# A nanobody against a DUF2200 domain-containing protein

The surface this nanobody covers on its target, a DUF2200 domain-containing protein, is mostly helical. It includes hydrophobic patches, a stretch rich in lysine and arginine, exposed aspartates and a neighbouring loop.

Target sequence: MAFSKVYPLYIKKAERKNRTKEEVDQVIRWLTGYTQAGLEKQIKRECDFETFFAQAPAINPNVSLIKGVVCGVRVEEVEDPLMQRIRFLDKLIDELAKGKTMEKILRS

Starting nanobody: QGQLVESGGGLVQPGGSLRLSCADAGSLFEFSNNAWYRQAPGKERELVARIFYYGDINYADFVKGRFTISRDNAKSTLYLQMNSLKPEDTAMYYCAREDIFDDDNPIYWGQGTRVTVSA

Computed backbone of the complex, before any changes:
Amino acid sequence: MAFSKVYPLYIKKAERKNRTKEEVDQVIRWLTGYTQAGLEKQIKRECDFETFFAQAPAINPNVSLIKGVVCGVRVEEVEDPLMQRIRFLDKLIDELAKGKTMEKILRS
Amino acid sequence: QGQLVESGGGLVQPGGSLRLSCADAGSLFEFSNNAWYRQAPGKERELVARIFYYGDINYADFVKGRFTISRDNAKSTLYLQMNSLKPEDTAMYYCAREDIFDDDNPIYWGQGTRVTVSA
Repeated sequence: MAFSKVYPLYIKKAERKNRTKEEVDQVIRWLTGYTQAGLEKQIKRECDFETFFAQAPAINPNVSLIKGVVCGVRVEEVEDPLMQRIRFLDKLIDELAKGKTMEKILRS
Repeated sequence: QGQLVESGGGLVQPGGSLRLSCADAGSLFEFSNNAWYRQAPGKERELVARIFYYGDINYADFVKGRFTISRDNAKSTLYLQMNSLKPEDTAMYYCAREDIFDDDNPIYWGQGTRVTVSA
């Protein structure tokens, strides 16, 4: 599954709830350490999720603070590192769509 | 739009096999999580298996390698191959589409197909 095919779906989910593409990009950059230019380059490359996360400059160490359920799966209990990172992203975008403030989404 | 139609249920002997199918007319089938749930009389509905939009698969512990979930994105169809069936597998089986990219992560359910495992 190419990350670039899912990325527009994250944007649409957020915009239906009056959140912005800029906020979605901020969440992705917080999670992965990409710069905005680096994120846009990966979207243009149409790389898969595995490559997208493998080439991330720095997975945020505060991902350990992400807890909760999305689509019946408790994200902090996922064993496979790649799958867990995908579910972290799904969880953070879900929080954005549900109206959580960026301060609370971007764990510190 | 996005109707879920299950088939393949029936009566089988212990140790037998069944293949459940679920046709989904939804336009975003390949970008949805697809799942099978079951509900036995007097019990709550429980997850059997889920295939995530990125292709990963999660099975409930009771499956223990006996069931295989799969999907065909070209046909928008979800499958459950059920082998080594036991009487405790008797239940109504439901397919579900979990639209994680839509408002409030809605779950759409089929009407169910009955599986009965008895001697």

Residues are numbered sequentially along each chain, not by an antibody scheme. The binder's CDR1 loop lies near the target's N-terminus, CDR2 sits against the helix carrying target M83, R87 and D90, and CDR3 reaches the basic target residues K13, R16 and K17.

Every structure and outcome here is computed, so treat the effects on binding as plausible guesses rather than measurements. Each variant adds mutations to the working design, the best nanobody so far, and is compared with it.

## CDR3 and CDR2 against the helices

We begin with I100→F + F101→N. Binder I100 touches target C71 and D90, and its backbone hydrogen-bonds to K13. Binder F101 lies against target V6, L9 and Y10, with a backbone hydrogen bond to R16. The variant is far inferior by the score, and no reliable binding mode emerges. A small amide probably covers the hydrophobic patch poorly, though a ring at 100 could also crowd the site.

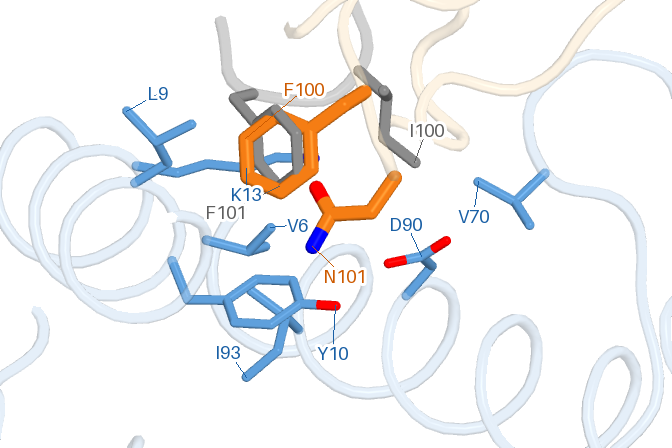
I100→F + F101→N overlaid on the earlier pose, with old side chains gray, new ones orange, and target residues including V6, L9, Y10 and K13 blue. Here and below, any dashes link polar atoms that lie close in one sampled model; some don't hold up in repeat predictions, and the text doesn't count them.

In F52→M + D103→P, the binder gives up a ring resting on target V73 and R87 and an aspartate touching target K17. By the score, the result is far inferior. Its placement is uncertain, so contacts cannot tell us which mutation is responsible.

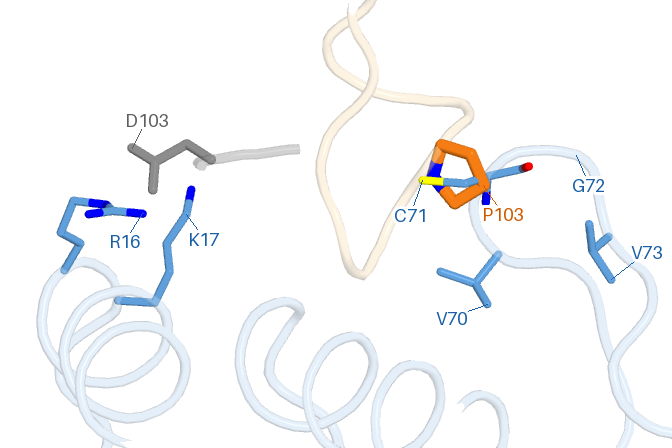
D103→P overlaid on the earlier pose, with target R16, K17 and V70 to V73.

Now take D56→E + N58→I. Binder D56 touches target M83 and forms a salt bridge with R87, while binder N58 has no consistent contact. This variant is superior by the score and becomes the working design. E56 still touches M83 but shows no salt bridge in this model, and I58 makes no lasting contact. The contacts do not explain the gain.

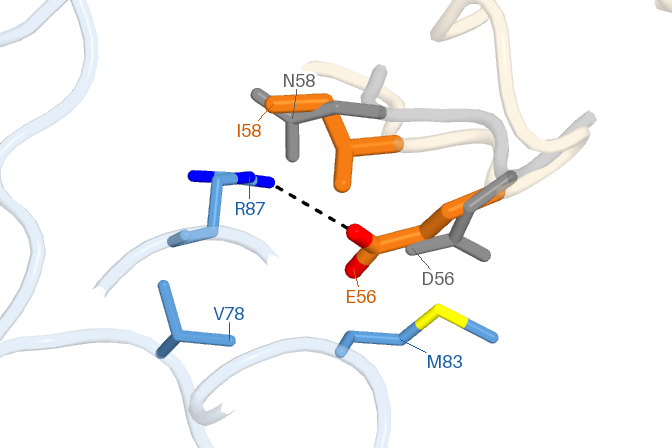
D56→E + N58→I with target V78, M83 and R87.

I57→T + D103→P changes a binder isoleucine with no regular target partner and an aspartate that now forms a salt bridge with target R16. The pair is far inferior by the score and cannot be placed with confidence. Either mutation might alter loop shape in this background, but their effects cannot be separated.

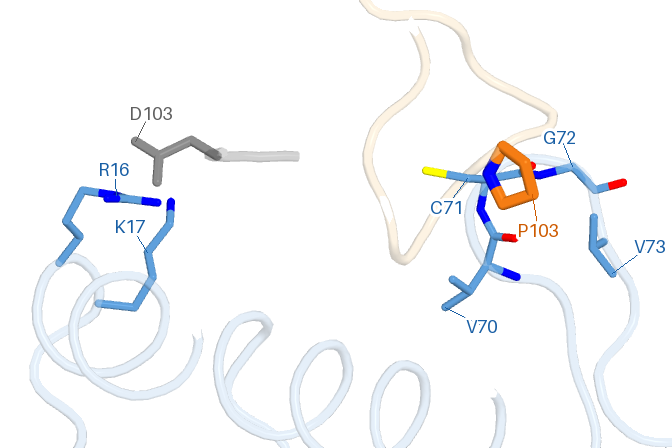
D103→P superimposed on the earlier pose, with target R16, K17, C71 and V73.

F52→M + D103→G replaces the ring on target V73 and R87 and the acid paired with target R16. It is far inferior by the score. The binder shifts: M52 moves onto target C71, G103 has no stable contact, and I100 trades target K13 and C71 for L9. Other new contacts appear, but the added flexibility may let the loops drift from a better arrangement.

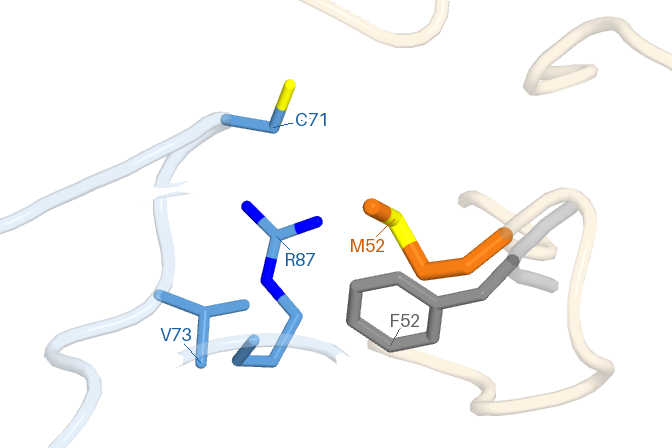
F52→M with target C71, V73 and R87.

## The central aromatics and their polar border

Consider Y53→H + E56→T. Binder Y53 nestles against target V6, F49 and D90 and hydrogen-bonds to Y10 and D90, while binder E56 touches target M83. The variant proves far inferior by the score, with no dependable pose. Histidine is shorter than tyrosine and may fail to reach the same polar partners, although the threonine could contribute too.

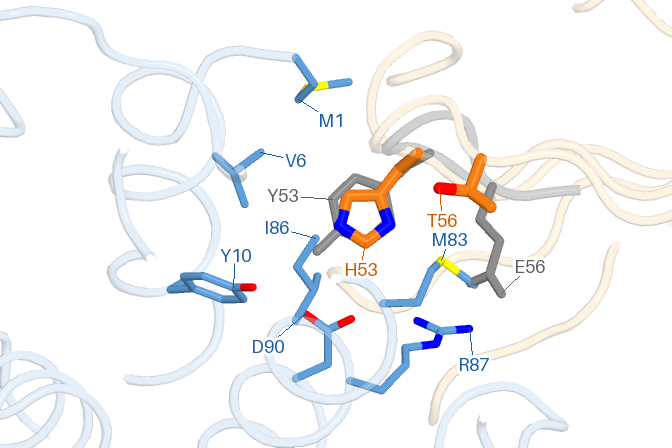
Y53→H + E56→T with target V6, Y10, M83, R87 and D90.

D103→Q + N105→F alters the binder's salt bridge to target R16 and the asparagine that hydrogen-bonds to target K13 and D94. By the score it is far inferior. Q103 lies against R16 and K17, and F105 against K13 and D94, but the polar bonds are gone, as is the backbone bond from binder F101 to R16. A phenyl ring is probably a poor partner for these charged residues.

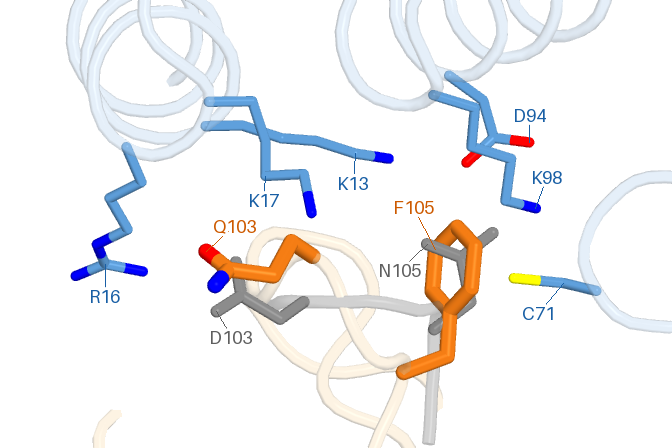
D103→Q + N105→F with target K13, R16, K17 and D94.

Next comes F31→E + Y54→I. Binder F31 covers target M1, K5, V6 and L9, and binder Y54 covers target M83, I86 and R87. This combination is far inferior by the score, and the model settles on no trustworthy complex. Placing a charge on a largely nonpolar patch and removing a broad ring from the helix are both plausible costs.

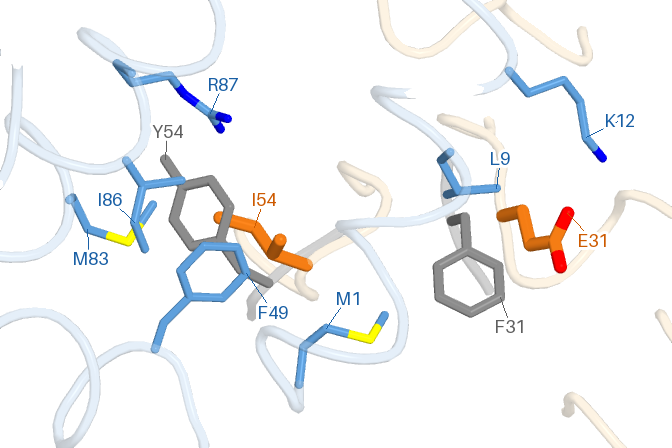
F31→E + Y54→I with target M1, L9, M83, I86 and R87.

Y53→N + D103→K exchanges the tyrosine bonded to target Y10 and D90 and the aspartate paired with target R16. The outcome is far inferior by the score, and the binding geometry is unresolved. Asparagine lacks the ring's reach and surface, and lysine brings positive charge toward a basic patch. Either could account for the loss.

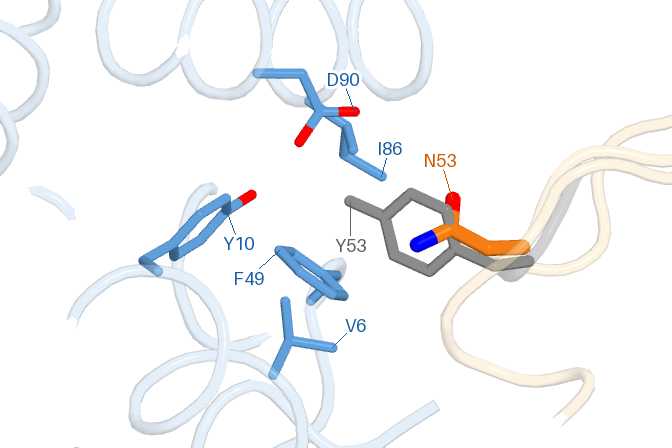
Y53→N overlaid on the earlier pose, with target V6, Y10, F49 and D90.

F52→Y + Y53→R changes adjacent binder rings, the first on target V73 and R87, the second among target V6, Y10, F49 and D90. It is far inferior by the score and yields no convincing pose. Arginine could in principle pair with D90, but it presumably fits the hydrophobic surroundings less well than tyrosine.

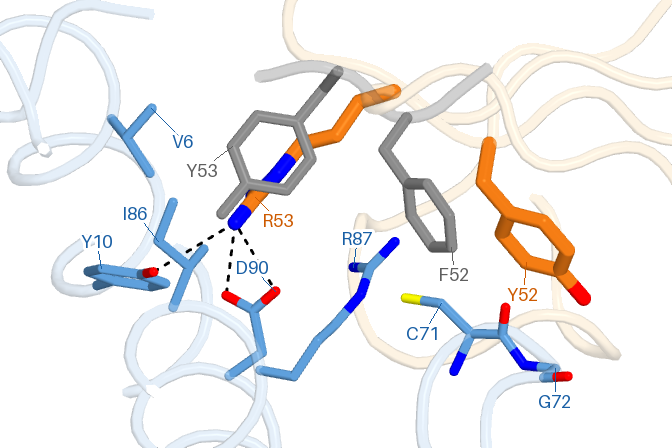
F52→Y + Y53→R with target V6, Y10, C71, R87 and D90.

In F52→M + D103→S, the outgoing residues are again the partners of target V73 and R87 and of target R16. The variant is far inferior by the score. M52 keeps the ring's partners, but S103 only grazes target K13, D94, A97 and K98. Binder N105 loses its hydrogen bonds to K13 and D94, and binder I100 leaves target D90, which suggests that CDR3 is less well seated.

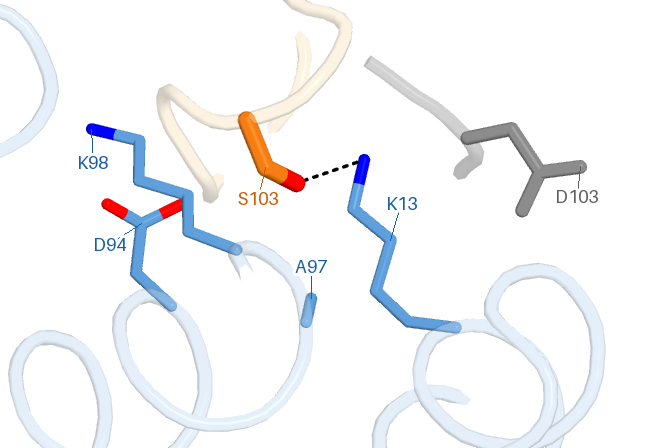
D103→S with target K13, D94, A97 and K98, the earlier binder overlaid on the new pose.

R50→D + Y53→L changes an arginine that brushes target C71, G72 and V73, along with the tyrosine bonded to target Y10 and D90. By the score this is far inferior, and the binder's position is uncertain. Leucine is hydrophobic but its side chain cannot hydrogen-bond, which may matter here. The charge reversal at 50 is another possible cause.

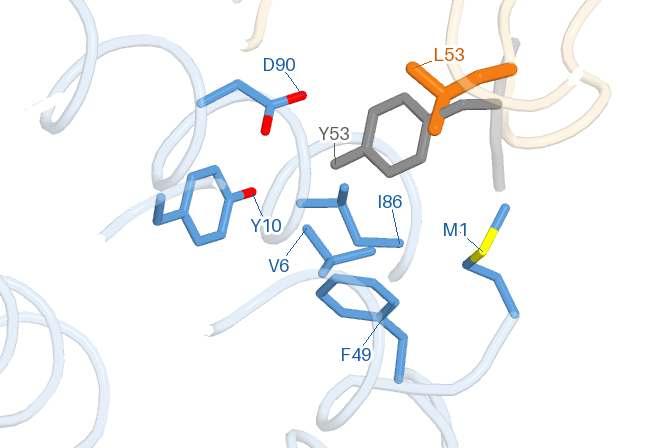
Y53→L with target V6, Y10, F49, I86 and D90.

## CDR3, the basic patch and the target's loop

I100→R + F101→V revisits the binder isoleucine beside target K13, C71 and D90 and the phenylalanine on target V6, L9 and Y10. The variant is far inferior by the score, without a credible pose. Valine probably leaves part of the hydrophobic patch uncovered, and a long, charged arginine may be hard to accommodate even near D90.

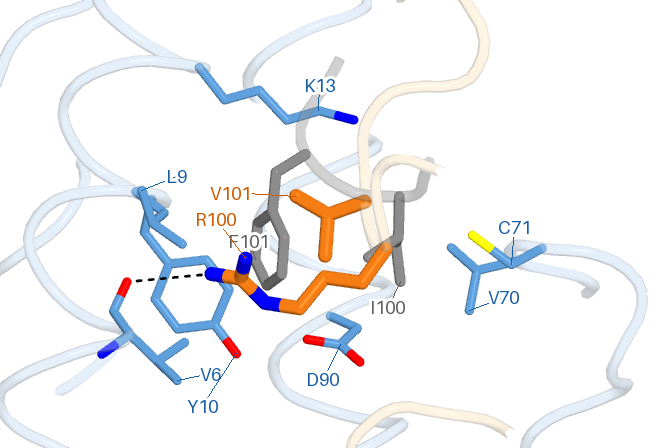
I100→R + F101→V with target V6, L9, Y10, K13, C71 and D90.

D103→P + I107→T replaces the aspartate paired with target R16 and an isoleucine with no persistent target contact. The variant is superior by the score, and both mutations enter the working design. P103 rests against target K13, R16 and K17, and its backbone hydrogen-bonds to K98, while T107 stays out of steady contact. Binder D104 gains a salt bridge to K17, binder N105 bonds to K98 in place of K13, and binder F101 loses its backbone bond to R16.

Proline may hold CDR3 in a shape that suits the basic patch. Yet the same mutation appears in far inferior variants with F52→M or I57→T, so it cannot take the credit alone.

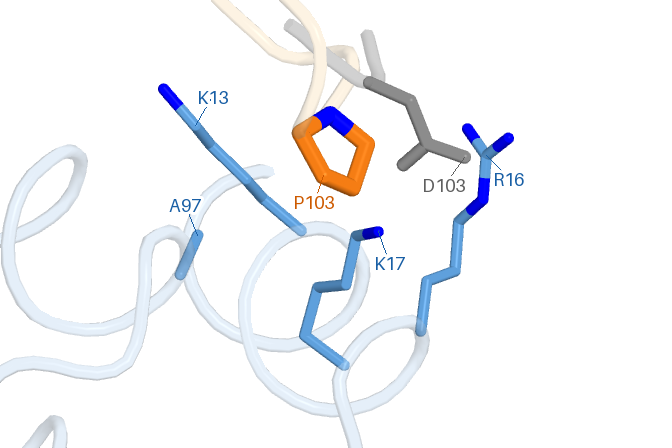
D103→P with target K13, R16, K17 and A97.

Now consider R50→M + P103→W. Binder R50 at this stage hydrogen-bonds to the backbone of target C71, and P103 contacts target K13, R16, K17 and K98. By the score, the pair is inferior. M50 simply touches C71, and W103 reaches only K17. Binder N105 regains K13 but loses K98, and the salt bridge from binder D104 disappears. The bulky ring may disturb the loop's polar network.

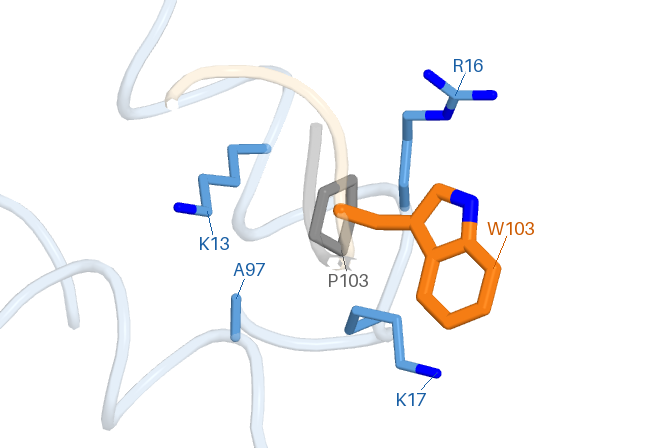
P103→W with target K13, R16, K17 and A97.

F52→M + D99→E changes the ring on target V73 and R87 and an aspartate without a regular target partner. This variant is superior by the score and becomes the working design. M52 touches only V73, and E99 skims target C71. Binder N105 gains contact with C71 but loses its bond to target D94, and binder R50 loses its bond to C71. These contacts offer no clear explanation. Earlier variants with M52 all changed position 103 at the same time, so context probably matters.

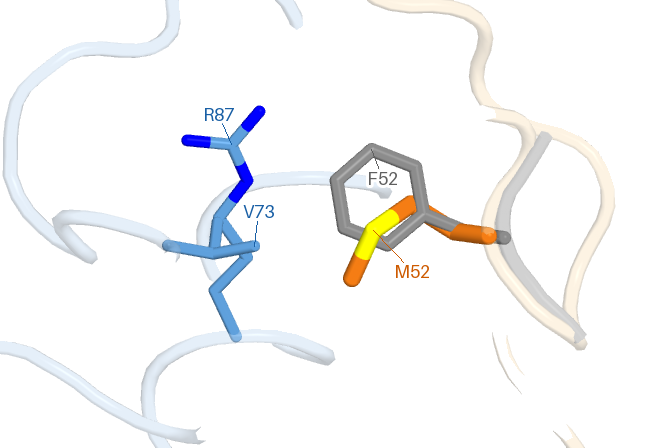
F52→M with target V73 and R87.

E56→D + P103→E shortens the glutamate that now touches target M83 and pairs with R87, and replaces the proline against target K13, R16, K17 and K98. The result is inferior by the score. D56 keeps the same contacts. E103 leaves K13 and forms a salt bridge with R16, while binder D102 loses its own bridge to R16 and binder R50 moves from target V73 to G72. The new acid may merely displace its neighbour while sacrificing proline's rigidity.

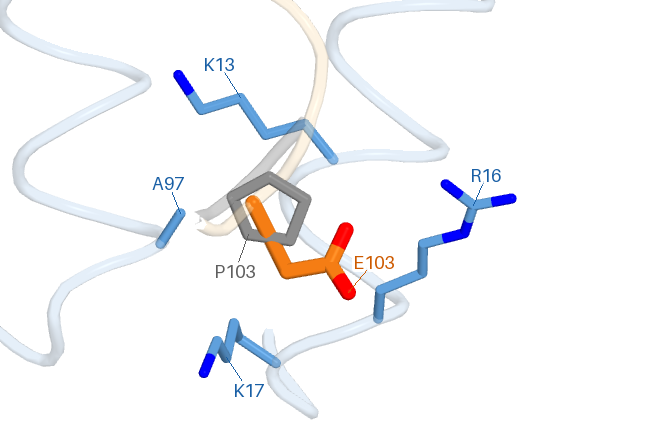
P103→E with target K13, R16, K17 and A97.

E56→Q + P103→M neutralizes the acid beside target M83 and R87 and swaps out the proline on the basic patch. By the score it is far inferior. Q56 still touches M83 but has a hydrogen bond to R87 in place of the salt bridge. M103 keeps target R16 and K17 but loses K13 and K98. Binder D102 loses its bridge to R16, and binder N105 trades K98 for target K13 and D94. Poorer charge pairing and a looser loop are plausible causes.

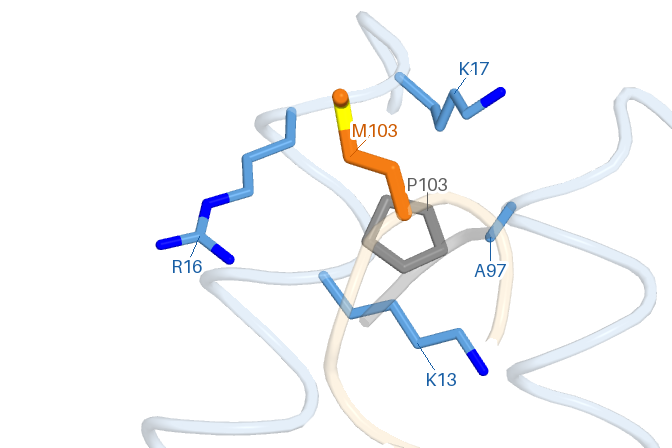
P103→M with target K13, R16, K17 and A97.

## The whole interface

The best design overall carries F52→M + D56→E + N58→I + D99→E + D103→P + I107→T. It is far superior to the starting nanobody by the score, and its interface is predicted with confidence.

Final nanobody: QGQLVESGGGLVQPGGSLRLSCADAGSLFEFSNNAWYRQAPGKERELVARIMYYGEIIYADFVKGRFTISRDNAKSTLYLQMNSLKPEDTAMYYCAREEIFDPDNPTYWGQGTRVTVSA

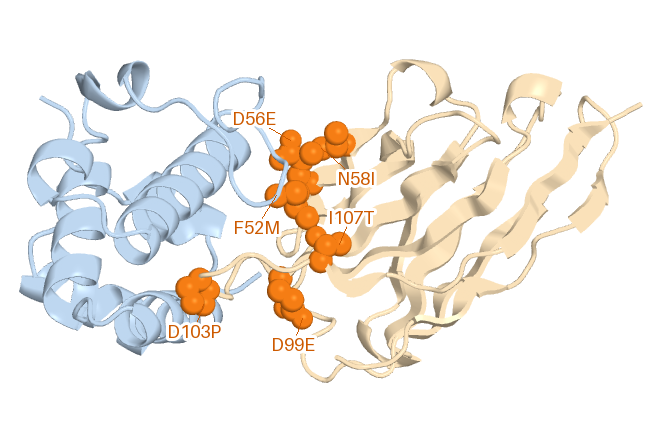
The final complex, with the target pale blue, the binder pale orange, and side chains that differ from the start as orange spheres.

Because all mutations come in pairs, preferences at single positions are inferences. The predictions favor an aromatic and hydrophobic core on the binder: F31 and F101 over the patch around target L9, Y54 on target M83 and I86, and I100 against target V70 and C71. At 53 they favor tyrosine, whose ring meets target V6 and whose hydroxyl can bond to Y10 and D90. Every variant that replaces one of these core residues is far inferior by the score.

Around that core, the predictions favor acids facing the target's bases, with binder E56, D102 and D104 paired to target R87, R16 and K17 respectively. They also favor a small hydrogen-bonding side chain at binder position 105. Proline at 103 on the basic patch and methionine at 52 on target V73 are favored only in context, arriving with T107 and E99 respectively.

For predicted binding, avoid shrinking or charging the core residues, putting a hydrophobic ring at 105, or exchanging the established proline for a larger side chain that disturbs the neighbouring salt bridges.